An aspartate in a proline-rich loop marked one edge of the site on the target, a cyclic-phosphate processing Receiver domain-containing protein from Bacillales. From there the surface ran across a strand to a helix bearing both leucines and acidic side chains. The binder was an antibody Fv. All structures and binding effects described here, however plausible, were computed rather than measured.

Target sequence: MEQRNIFLDDVRPSPDDHILVTTAEDCMLLLKENLPVYHLSLDHDLGSKHTNGFEVVLFLLKNKTFPKRITIHSANAPAGKKMYNHLIDAKRAGVLPAHVKVFHRPLPIRFP

Starting Fv sequence: VH: QVQLVQSGAEVKKPGASVKVSCKAFGYTFTYRPIHWVRQAPGQGLEWVGWIFLISGRTNYAQKFQGRVTMTRDTSISTAYMELSRLRSDDTAVYYCARPEGMGNYIAIWGQGTMVTVSS VL: DIQMTQSPSSVSASVGDRVTIACRASESIGRFLNWYQQRPGKAPQLLIYAASKLQSGVPSRFSGSGSGTDFTLTINSLQPEDFATYYCQQRYKLSRTFGGGTKLEIK

The two are predicted to dock like this:
């Protein structure tokens, strides 16, 4: 079993079965590894002035790196919705494969 | 088999620095963080910090801010913890440790490195 | 950093007894709490994660409960090999903290 689950958040603890990354840069470094990712859960606001979770969405689409499941868990509802809609638009355009499941679950406390 | 092997015991004088190494075997080194935990003789466990190995990003306990530096060398699968301006109350066994499997709980521990600080 | 307070600091008990160890967090940590066992001269070993889930290979006589700020570790039918010190540890914040430990002495 070599599937990875990745949780991008600079504040909240990760689920027990997710690798925690706290920056978009670290998330993208981990995604560049040639190993399958099952679930990727993304926050938007990461405490960085330069990058946020939206950069990871752009990375996925540009590099055609597609987890089976993508969750947007950001409590920043406008930014989270923008990330979600971008992925849904990509799916309708055939850029994101149809089998990739995309969820928008903004959780101040609960993880989806 | 997953294993963490630490450098040997150190004896230091107050004011010096110590650098403890932790070499990883049996897994892809960069996929897991390394935690450092210490235990003074007869005392409890104290979390020092962790390093996320793919980037070198660190998080330190407030008590150690400004005195501890954690690094890694991915080419030899080795993490390091350096503690500066040593005091006698830094005398402890220092453990490196990592999460097991995909989990986020420390389960795999090195054998420990005794650091003795005496005048 | 989150403070973790364990009680009692030590306990003496007989083989077969039921022992309960308490751990309190200075703020709510949900269920992000682990329990460790440390035998003399050995590195700690994980017993329980996520407040109540047993690590692989841990006997069923160990159990954990609680959420928020108040947690307990229970050992039913104490065995001689359970002589050790027990630590709780929170992983709610990136800066982890351990409790002060509870030393279990077997009579």
């Amino acid at each position: 079993m070599e599937q990875r689950n990745i949780f991008l958040d600079d504040v909240r603890p990760s689920p027990d079965d997710h690798i925690l990354v706290t920056t978009a840069e670290d998330c993208m470094l981990l995604l560049k590894e040639n190993l399958p990712v099952y679930h990727l859960s993304l926050d938007h606001d990461l405490g960085s002035k330069h990058t946020n979770g939206f950069e990871v969405v752009l990375f996925l689409l540009k590099n055609k790196t597609f987890p089976k499941r993508i969750t947007i868990h950001s409590a920043n509802a406008p930014a989270g919705k923008k990330m979600y809609n971008h992925l849904i638009d990509a799916k309708r355009a055939g850029v994101l494969p149809a089998h990739v499941k995309v969820f928008h679950r903004p959780l101040p406390i609960r993880f989806p | 088999q997953v294993q963490l092997v630490q450098s040997g015991a150190e004896v230091k004088k107050p004011g010096a620095s110590v650098k403890v190494s932790c070499k990883a075997f049996g897994y892809t080194f960069t996929y897991r963080p390394i935690h450092w935990v210490r235990q003074a003789p007869g005392q409890g466990l104290e979390w020092v910090g962790w390093i996320f190995l793919i980037s070198g990003r660190t998080n330190y306990a407030q008590k150690f801010q400004g005195r501890v530096t954690m690094t890694r060398d991915t080419s030899i699968s080795t993490a390091y913890m350096e503690l500066s301006r040593l005091r006698s109350d830094d005398t402890a066994v220092y453990y490196c440790a990592r999460p097991e499997g995909m989990g986020n709980y420390i389960a795999i521990w090195g054998q420990g490195t005794m650091v003795t600080v005496s005048s | 950093d989150i403070q973790m307070t364990q009680s009692p600091s030590s306990v003496s008990a007989s083989v077969g007894d039921r022992v309960t160890i308490a751990c309190r967090a200075s703020e709510s940590i949900g269920r992000f709490l682990n329990w460790y066992q440390q035998r003399p001269g050995k590195a700690p070993q994980l017993l329980i994660y996520a407040a109540s889930k047993l690590q692989s290979g841990v006997p069923s006589r160990f159990s954990g409960s609680g959420s928020g700020t108040d947690f307990t570790l229970t050992i039913n039918s104490l065995q001689p090999e359970d002589f050790a010190t027990y630590y709780c540890q929170q992983r709610y914040k990136l800066s982890r903290t351990f409790g002060g430990g509870t030393k279990l002495e077997i009579k």

Numbering is sequential along each chain and follows no antibody scheme. Binder residues carry H: (heavy) or L: (light), and target residues have no prefix. In the starting model, L:Arg91 paired with the loop aspartate, Asp16, while H:Arg57 paired with Asp26 on the helix. Each round mutated the parent sequence, meaning the best design so far, which was replaced only when a variant improved on it.

According to the prediction, the first variant, H:R57Q with L:R91Y, bound the target far worse than the parent sequence. No reliable complex was obtained. Neither glutamine nor tyrosine could supply the charge for the two salt bridges, a likely cause, although the two losses could not be weighed separately.

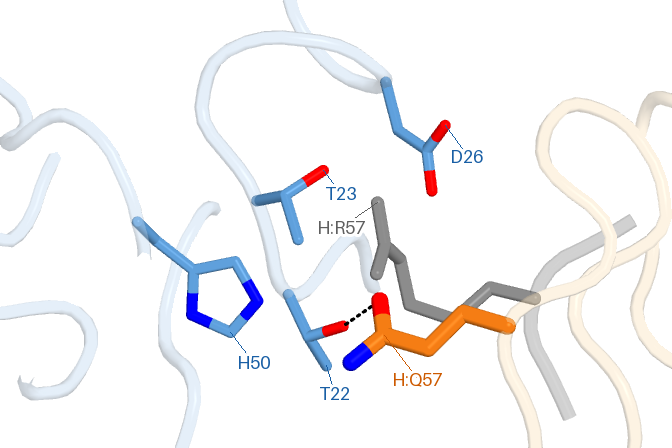
H:R57Q near Thr22, Thr23 and Asp26, with the old side chain in gray, the new one in orange and target residues in blue. Only one of the repeated predictions is pictured each time, with dashes for its possible hydrogen bonds; a bond that most other predictions lack is treated as absent in the text.

In round 2, the H:Y31Q and H:P33Q variant looked like a better binder in the model and became the parent sequence. H:Tyr31 had rested against Arg4, Glu33 and Leu35, whereas the glutamine met Leu30 and hydrogen-bonded to Glu33, which also gained a bond from H:Thr30. H:Gln33 reached the backbone of Leu20 with a hydrogen bond that proline could not donate. Either mutation, or both, may have supplied the gain.

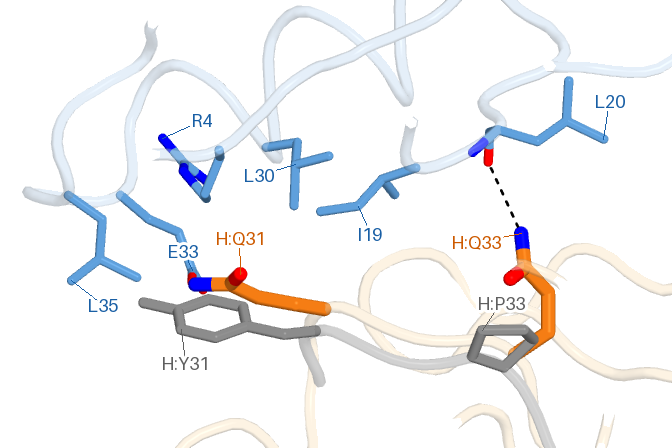
H:Y31Q and H:P33Q with Arg4, Leu20, Leu30, Glu33 and Leu35.

Round 3 modified the binder through H:Q31F and H:F52V, and its predicted affinity fell. H:Phe31 lay against Glu33, but the hydrogen bonds gained in round 2 disappeared. H:Phe52 had covered Val21 and Asp26, while the smaller valine only grazed Asp26, suggesting a cost in packing as well as in polar contact.

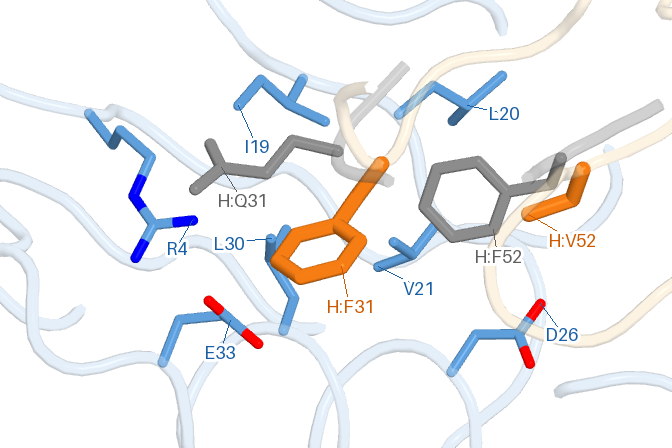
H:Q31F and H:F52V with Leu20, Val21, Asp26, Leu30 and Glu33.

The combination of H:F52I, L:R31E and L:F32L in round 4 was computed to be strongly unfavorable. The variant could not be placed on the target with confidence. Removing the aromatic rings that lay on Val21 (H:Phe52) and Pro13 (L:Phe32) may have been responsible. L:Arg31 had no stable contact, though a glutamate there might have been repelled by this acidic site.

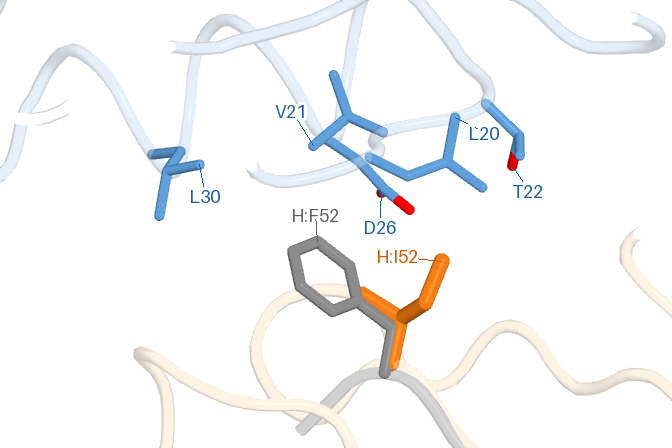
H:F52I overlaid on the parent pose, near Val21, Asp26 and Leu30.

Relative to the parent sequence, H:N104Y and L:F32M made the Fv a much poorer predicted binder in round 5. H:Asn104 had hydrogen-bonded to Ser14 and the backbones of Pro15 and His18. Tyrosine retained only the main-chain bond to Asp16 and leaned on Ile19 and Leu20 instead. Since L:Met32 still met Pro13, loss of the small amide was the more apparent explanation.

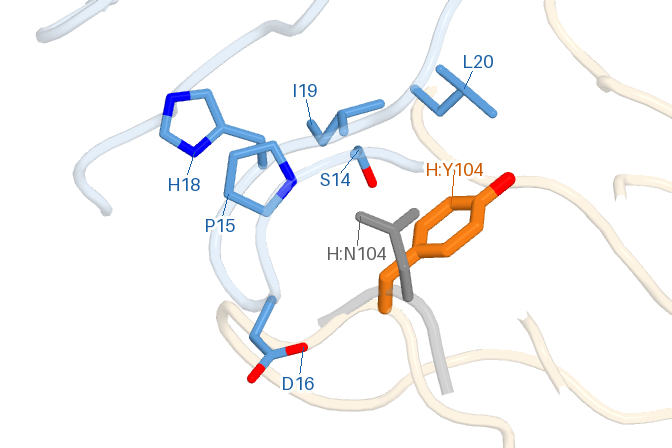
H:N104Y with Ser14, Pro15, Asp16, His18, Ile19 and Leu20.

In round 6, the H:R57Y and H:N104D variant was predicted to bind far worse than the parent sequence. It yielded no dependable structure. Tyrosine could not reproduce the salt bridge to Asp26, and aspartate, despite sharing the shape of asparagine, would have put a negative charge near Asp16 in place of a hydrogen-bond donor.

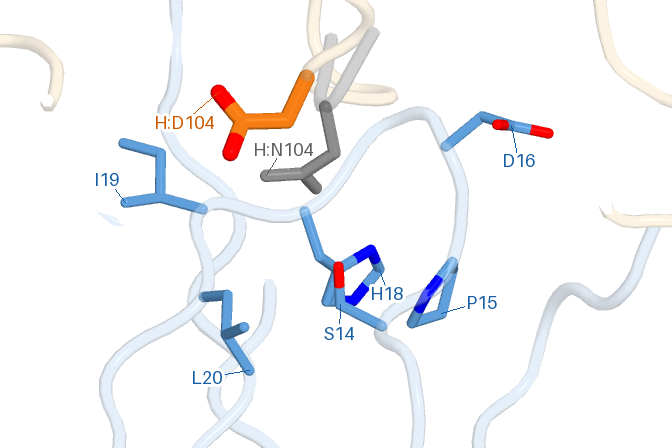
H:N104D overlaid on the parent pose, beside Ser14, Pro15, Asp16 and His18.

The H:S55M and H:Y105N variant of round 7 appeared in the calculation to be a much worse binder. H:Ser55 had hydrogen-bonded to Asp26, whereas H:Tyr105 had only brushed Asp16. Exchanging a small hydroxyl for a long nonpolar side chain beside a carboxylate was plausibly costly, but the binding mode was too uncertain to show this.

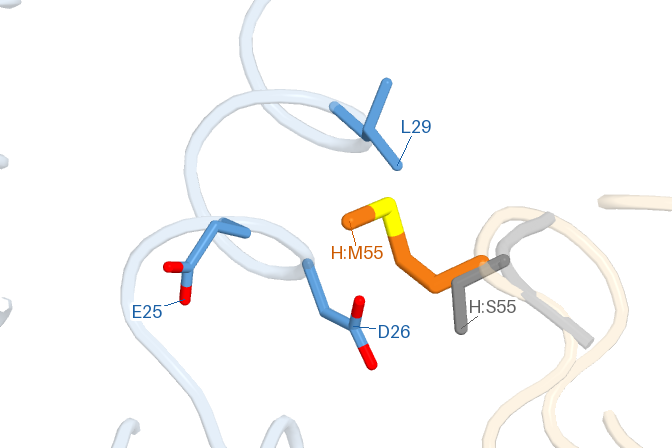
H:S55M overlaid on the parent pose, near Glu25, Asp26 and Leu29.

With H:N104V and L:L94W in round 8, the modelled affinity dropped. Valine, like tyrosine earlier, preserved the main-chain bond to Asp16 but gave up those to Ser14, Pro15 and His18. L:Leu94 had touched Thr22, and the bulkier tryptophan found no lasting partner, so both mutations may have contributed.

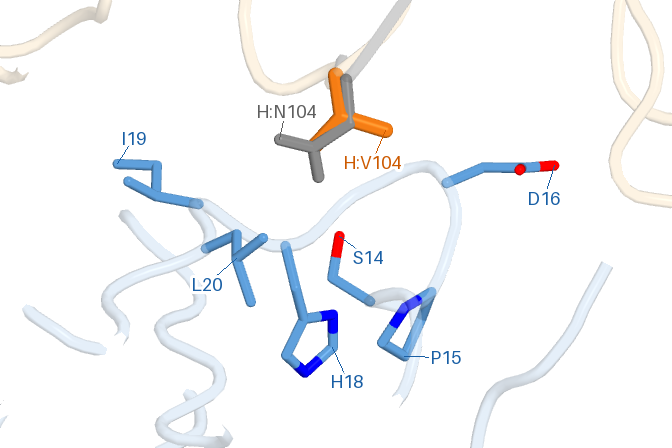
H:N104V with Ser14, Pro15, Asp16 and His18.

Round 9 paired H:Q33L with H:I54A, and the predicted effect was unfavorable. Leucine had no amide to offer the Leu20 backbone. H:Ile54 had fitted against Leu29, Leu30 and Glu33, while alanine scarcely reached Leu29. A new contact between H:Phe52 and Leu30 apparently did not compensate.

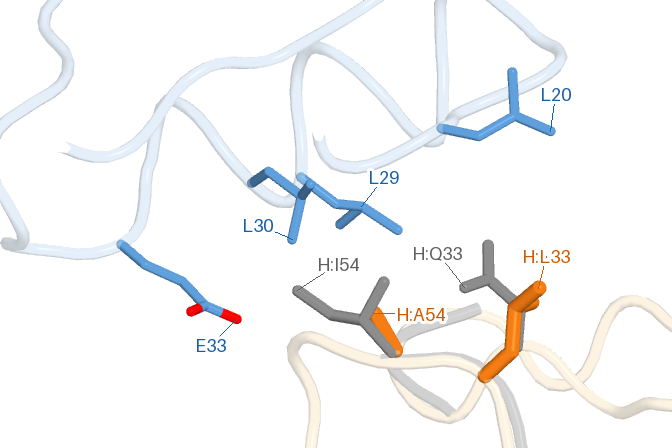
H:I54A and H:Q33L with Leu20, Leu29, Leu30 and Glu33.

Compared with the parent sequence, H:R57T and L:F32Y gave a poorer predicted binder in round 10. Threonine hydrogen-bonded to Asp26 but lost the salt bridge and the contact with Thr23, and H:Ile54 slipped off Leu30. L:Tyr32 sat on Pro13 as phenylalanine had, which pointed to the missing arginine as the likelier cause.

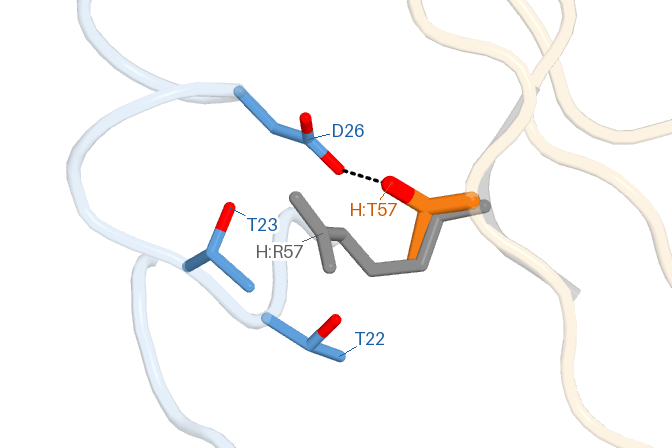
H:R57T with Thr22, Thr23 and Asp26.

According to the prediction for round 11, the variant carrying H:I54L, H:Y105I and L:R31S bound better, and it became the parent sequence. Leucine preserved the contacts with Leu29, Leu30 and Glu33, and H:Ile105 settled against Asp16, which tyrosine had only skimmed. L:Ser31, like the arginine, had no stable partner. H:Gln31 gained packing against Glu33, while the hydrogen bonds from H:Thr30 to Glu33 and H:Asn104 to His18 were lost. These mixed changes did not clearly explain the improvement.

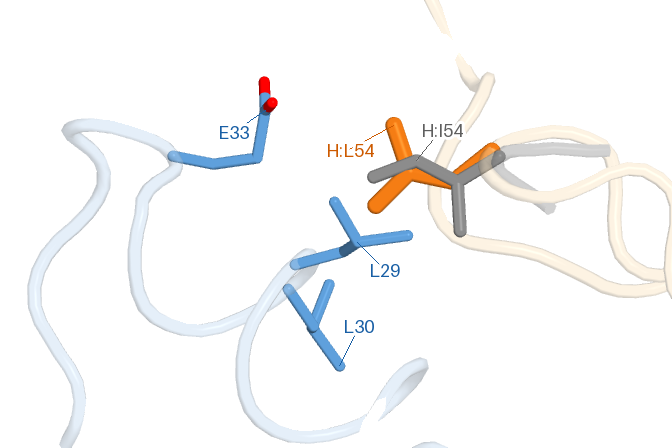
H:I54L with Leu29, Leu30 and Glu33.

In round 12, the L:Y49N and L:R91V variant looked like a worse binder in the model. At framework position L:49, packing against Asp16 gave way to a hydrogen bond. L:Val91, however, merely grazed Pro13, losing the salt bridge to Asp16 and the bond to the Ser14 backbone. A neutral donor seemed an inadequate substitute for the charge pair.

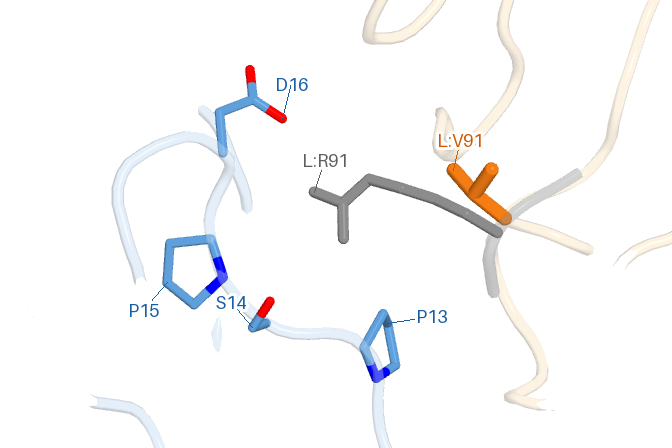
L:R91V with Pro13, Ser14, Pro15 and Asp16.

Round 13 altered the binder through H:F52G and L:R91K, and its computed affinity fell sharply. No trustworthy arrangement of the complex emerged. Glycine removed the ring that had covered Val21, and lysine kept the charge of arginine without its planar array of donors. Whether lysine alone would have been tolerated remained unknown.

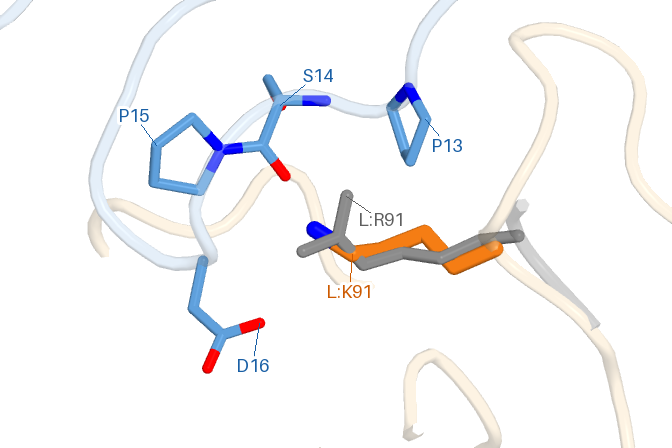
L:R91K overlaid on the parent pose, beside Pro13, Ser14 and Asp16.

Together, L:Y49R and L:R91L in round 14 were predicted to be unfavorable. L:Arg49 stayed against Asp16 and added a salt bridge, but L:Leu91 lost both Asp16 and Ser14 and hardly reached Pro13. H:Asn104 gained bonds to the target backbone, while H:Gln31 lost contact with Arg4 and Glu33. Supplying the charge from another position thus appeared not to replace L:Arg91.

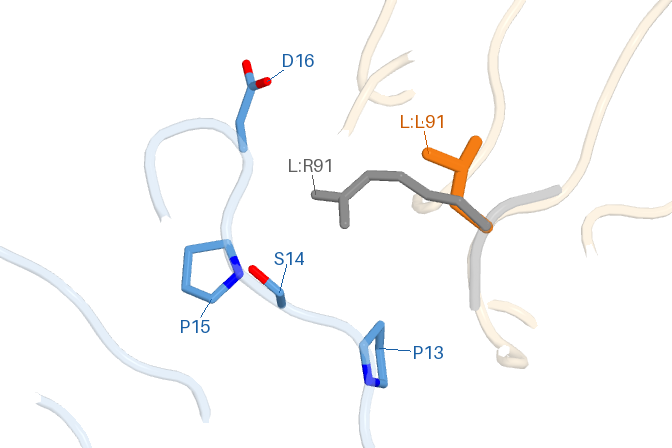
L:R91L with Pro13, Ser14, Pro15 and Asp16.

Relative to the parent sequence, H:Q31Y and L:F32Y produced a roughly equivalent predicted binder in round 15, and the variant was not retained. H:Tyr31 kept the packing against Leu30 and Glu33, added Leu35, and hydrogen-bonded to Glu33 instead of Arg4, perhaps an even exchange. L:Tyr32 again maintained the Pro13 contact.

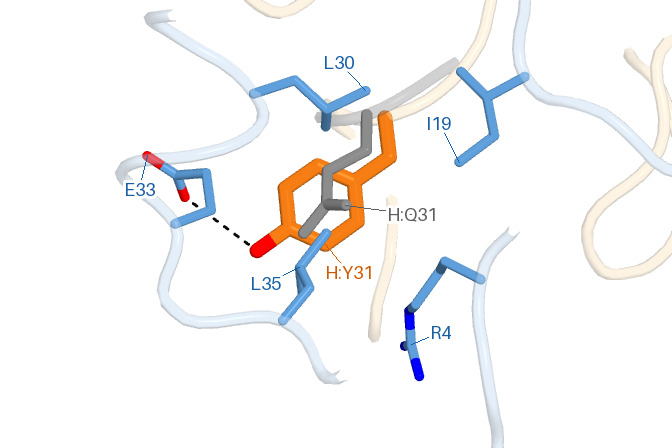
H:Q31Y with Arg4, Leu30, Glu33 and Leu35.

In round 16, the H:R32V and L:F32Y variant was predicted to bind better and became the parent sequence. H:Arg32 had lain against Ile19. Valine made no stable contact, but H:Phe29 now met Arg4 and Ile19, and H:Phe52 also reached Ile19. H:Met102 left Glu2, and H:Asn104 lost its main-chain bond to Asp16. With L:Tyr32 still on Pro13, the gain may have come from aromatic repacking around Ile19, although neither mutation was tested alone.

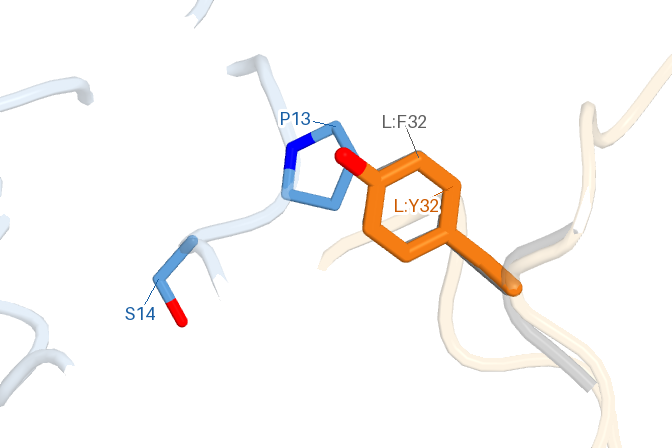
L:F32Y with Pro13 and Ser14.

The H:R57F and H:I105K variant of round 17 looked like a far worse binder in the prediction. The Fv shifted on the target, and H:Phe57 lay against Glu33, whereas arginine had held Thr23 and Asp26. H:Lys105 lost the slight contact of isoleucine with Asp16, despite its complementary charge. The H:Phe29 contacts and a salt bridge from L:Lys53 to Asp16 also vanished, consistent with H:Arg57 having helped to orient the binder.

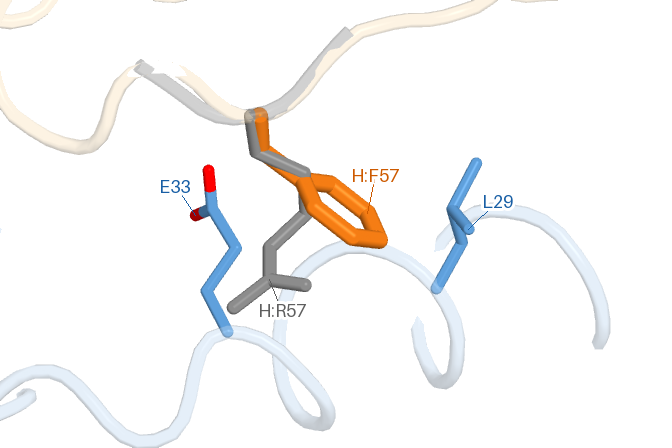
H:R57F near Leu29 and Glu33, with the parent binder overlaid on the new pose.

Round 18 introduced H:L54F and L:Y92V, and the expected affinity declined. Phenylalanine still met Leu29, Leu30 and Glu33, and valine still met Pro13, so the local contacts offered little explanation. Elsewhere, H:Gln31 gained a contact with Ile19, but the salt bridge from L:Lys53 to Asp16 was lost, which may have contributed.

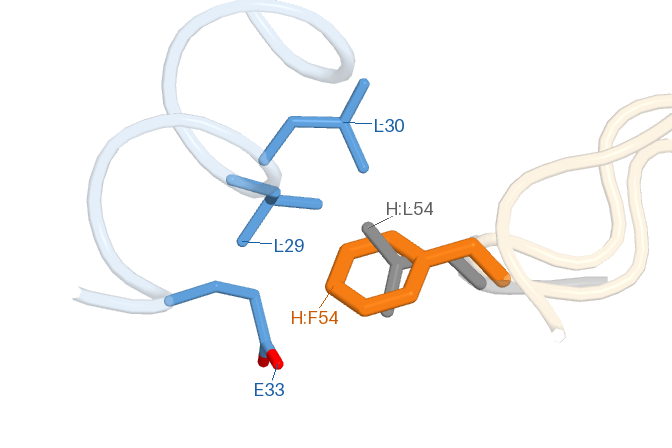
H:L54F with Leu29, Leu30 and Glu33.

The best design was that of round 16, carrying H:Y31Q, H:R32V, H:P33Q, H:I54L, H:Y105I, L:R31S and L:F32Y. It was predicted to bind far better than the starting Fv, and its interface was modelled with confidence.

Final Fv sequence: VH: QVQLVQSGAEVKKPGASVKVSCKAFGYTFTQVQIHWVRQAPGQGLEWVGWIFLLSGRTNYAQKFQGRVTMTRDTSISTAYMELSRLRSDDTAVYYCARPEGMGNIIAIWGQGTMVTVSS VL: DIQMTQSPSSVSASVGDRVTIACRASESIGSYLNWYQQRPGKAPQLLIYAASKLQSGVPSRFSGSGSGTDFTLTINSLQPEDFATYYCQQRYKLSRTFGGGTKLEIK

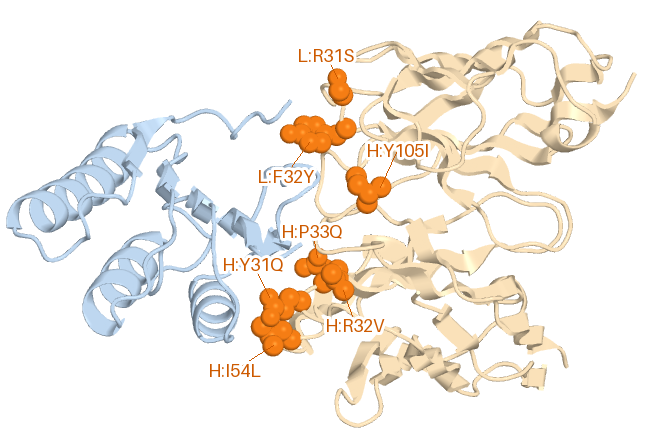
The final complex, with the target in pale blue, the binder in pale orange and side chains that differ from the start as orange spheres.

Because mutations were always combined, preferences at single positions remained inferences. The predictions most consistently favored an arginine at each of two target aspartates: H:Arg57 at Asp26, supported by the hydroxyl of H:Ser55, and L:Arg91 at Asp16, supported by L:Lys53 and L:Tyr49. Nonpolar surfaces were best served by H:Phe29 and H:Phe52 around Ile19 and Val21, by leucine or isoleucine at H:54 against the helix, and by aromatic rings at L:32 and L:92 on Pro13. Glutamine suited H:33 opposite the Leu20 backbone, and H:31 accepted a hydrogen-bonding glutamine or tyrosine. Asparagine remained the safest choice at H:104, although it was not among the final contacts. The predictions argued against neutralizing either arginine, shrinking H:52 or H:54, adding negative charge near this acidic surface, and trading hydrogen-bonding side chains for nonpolar bulk.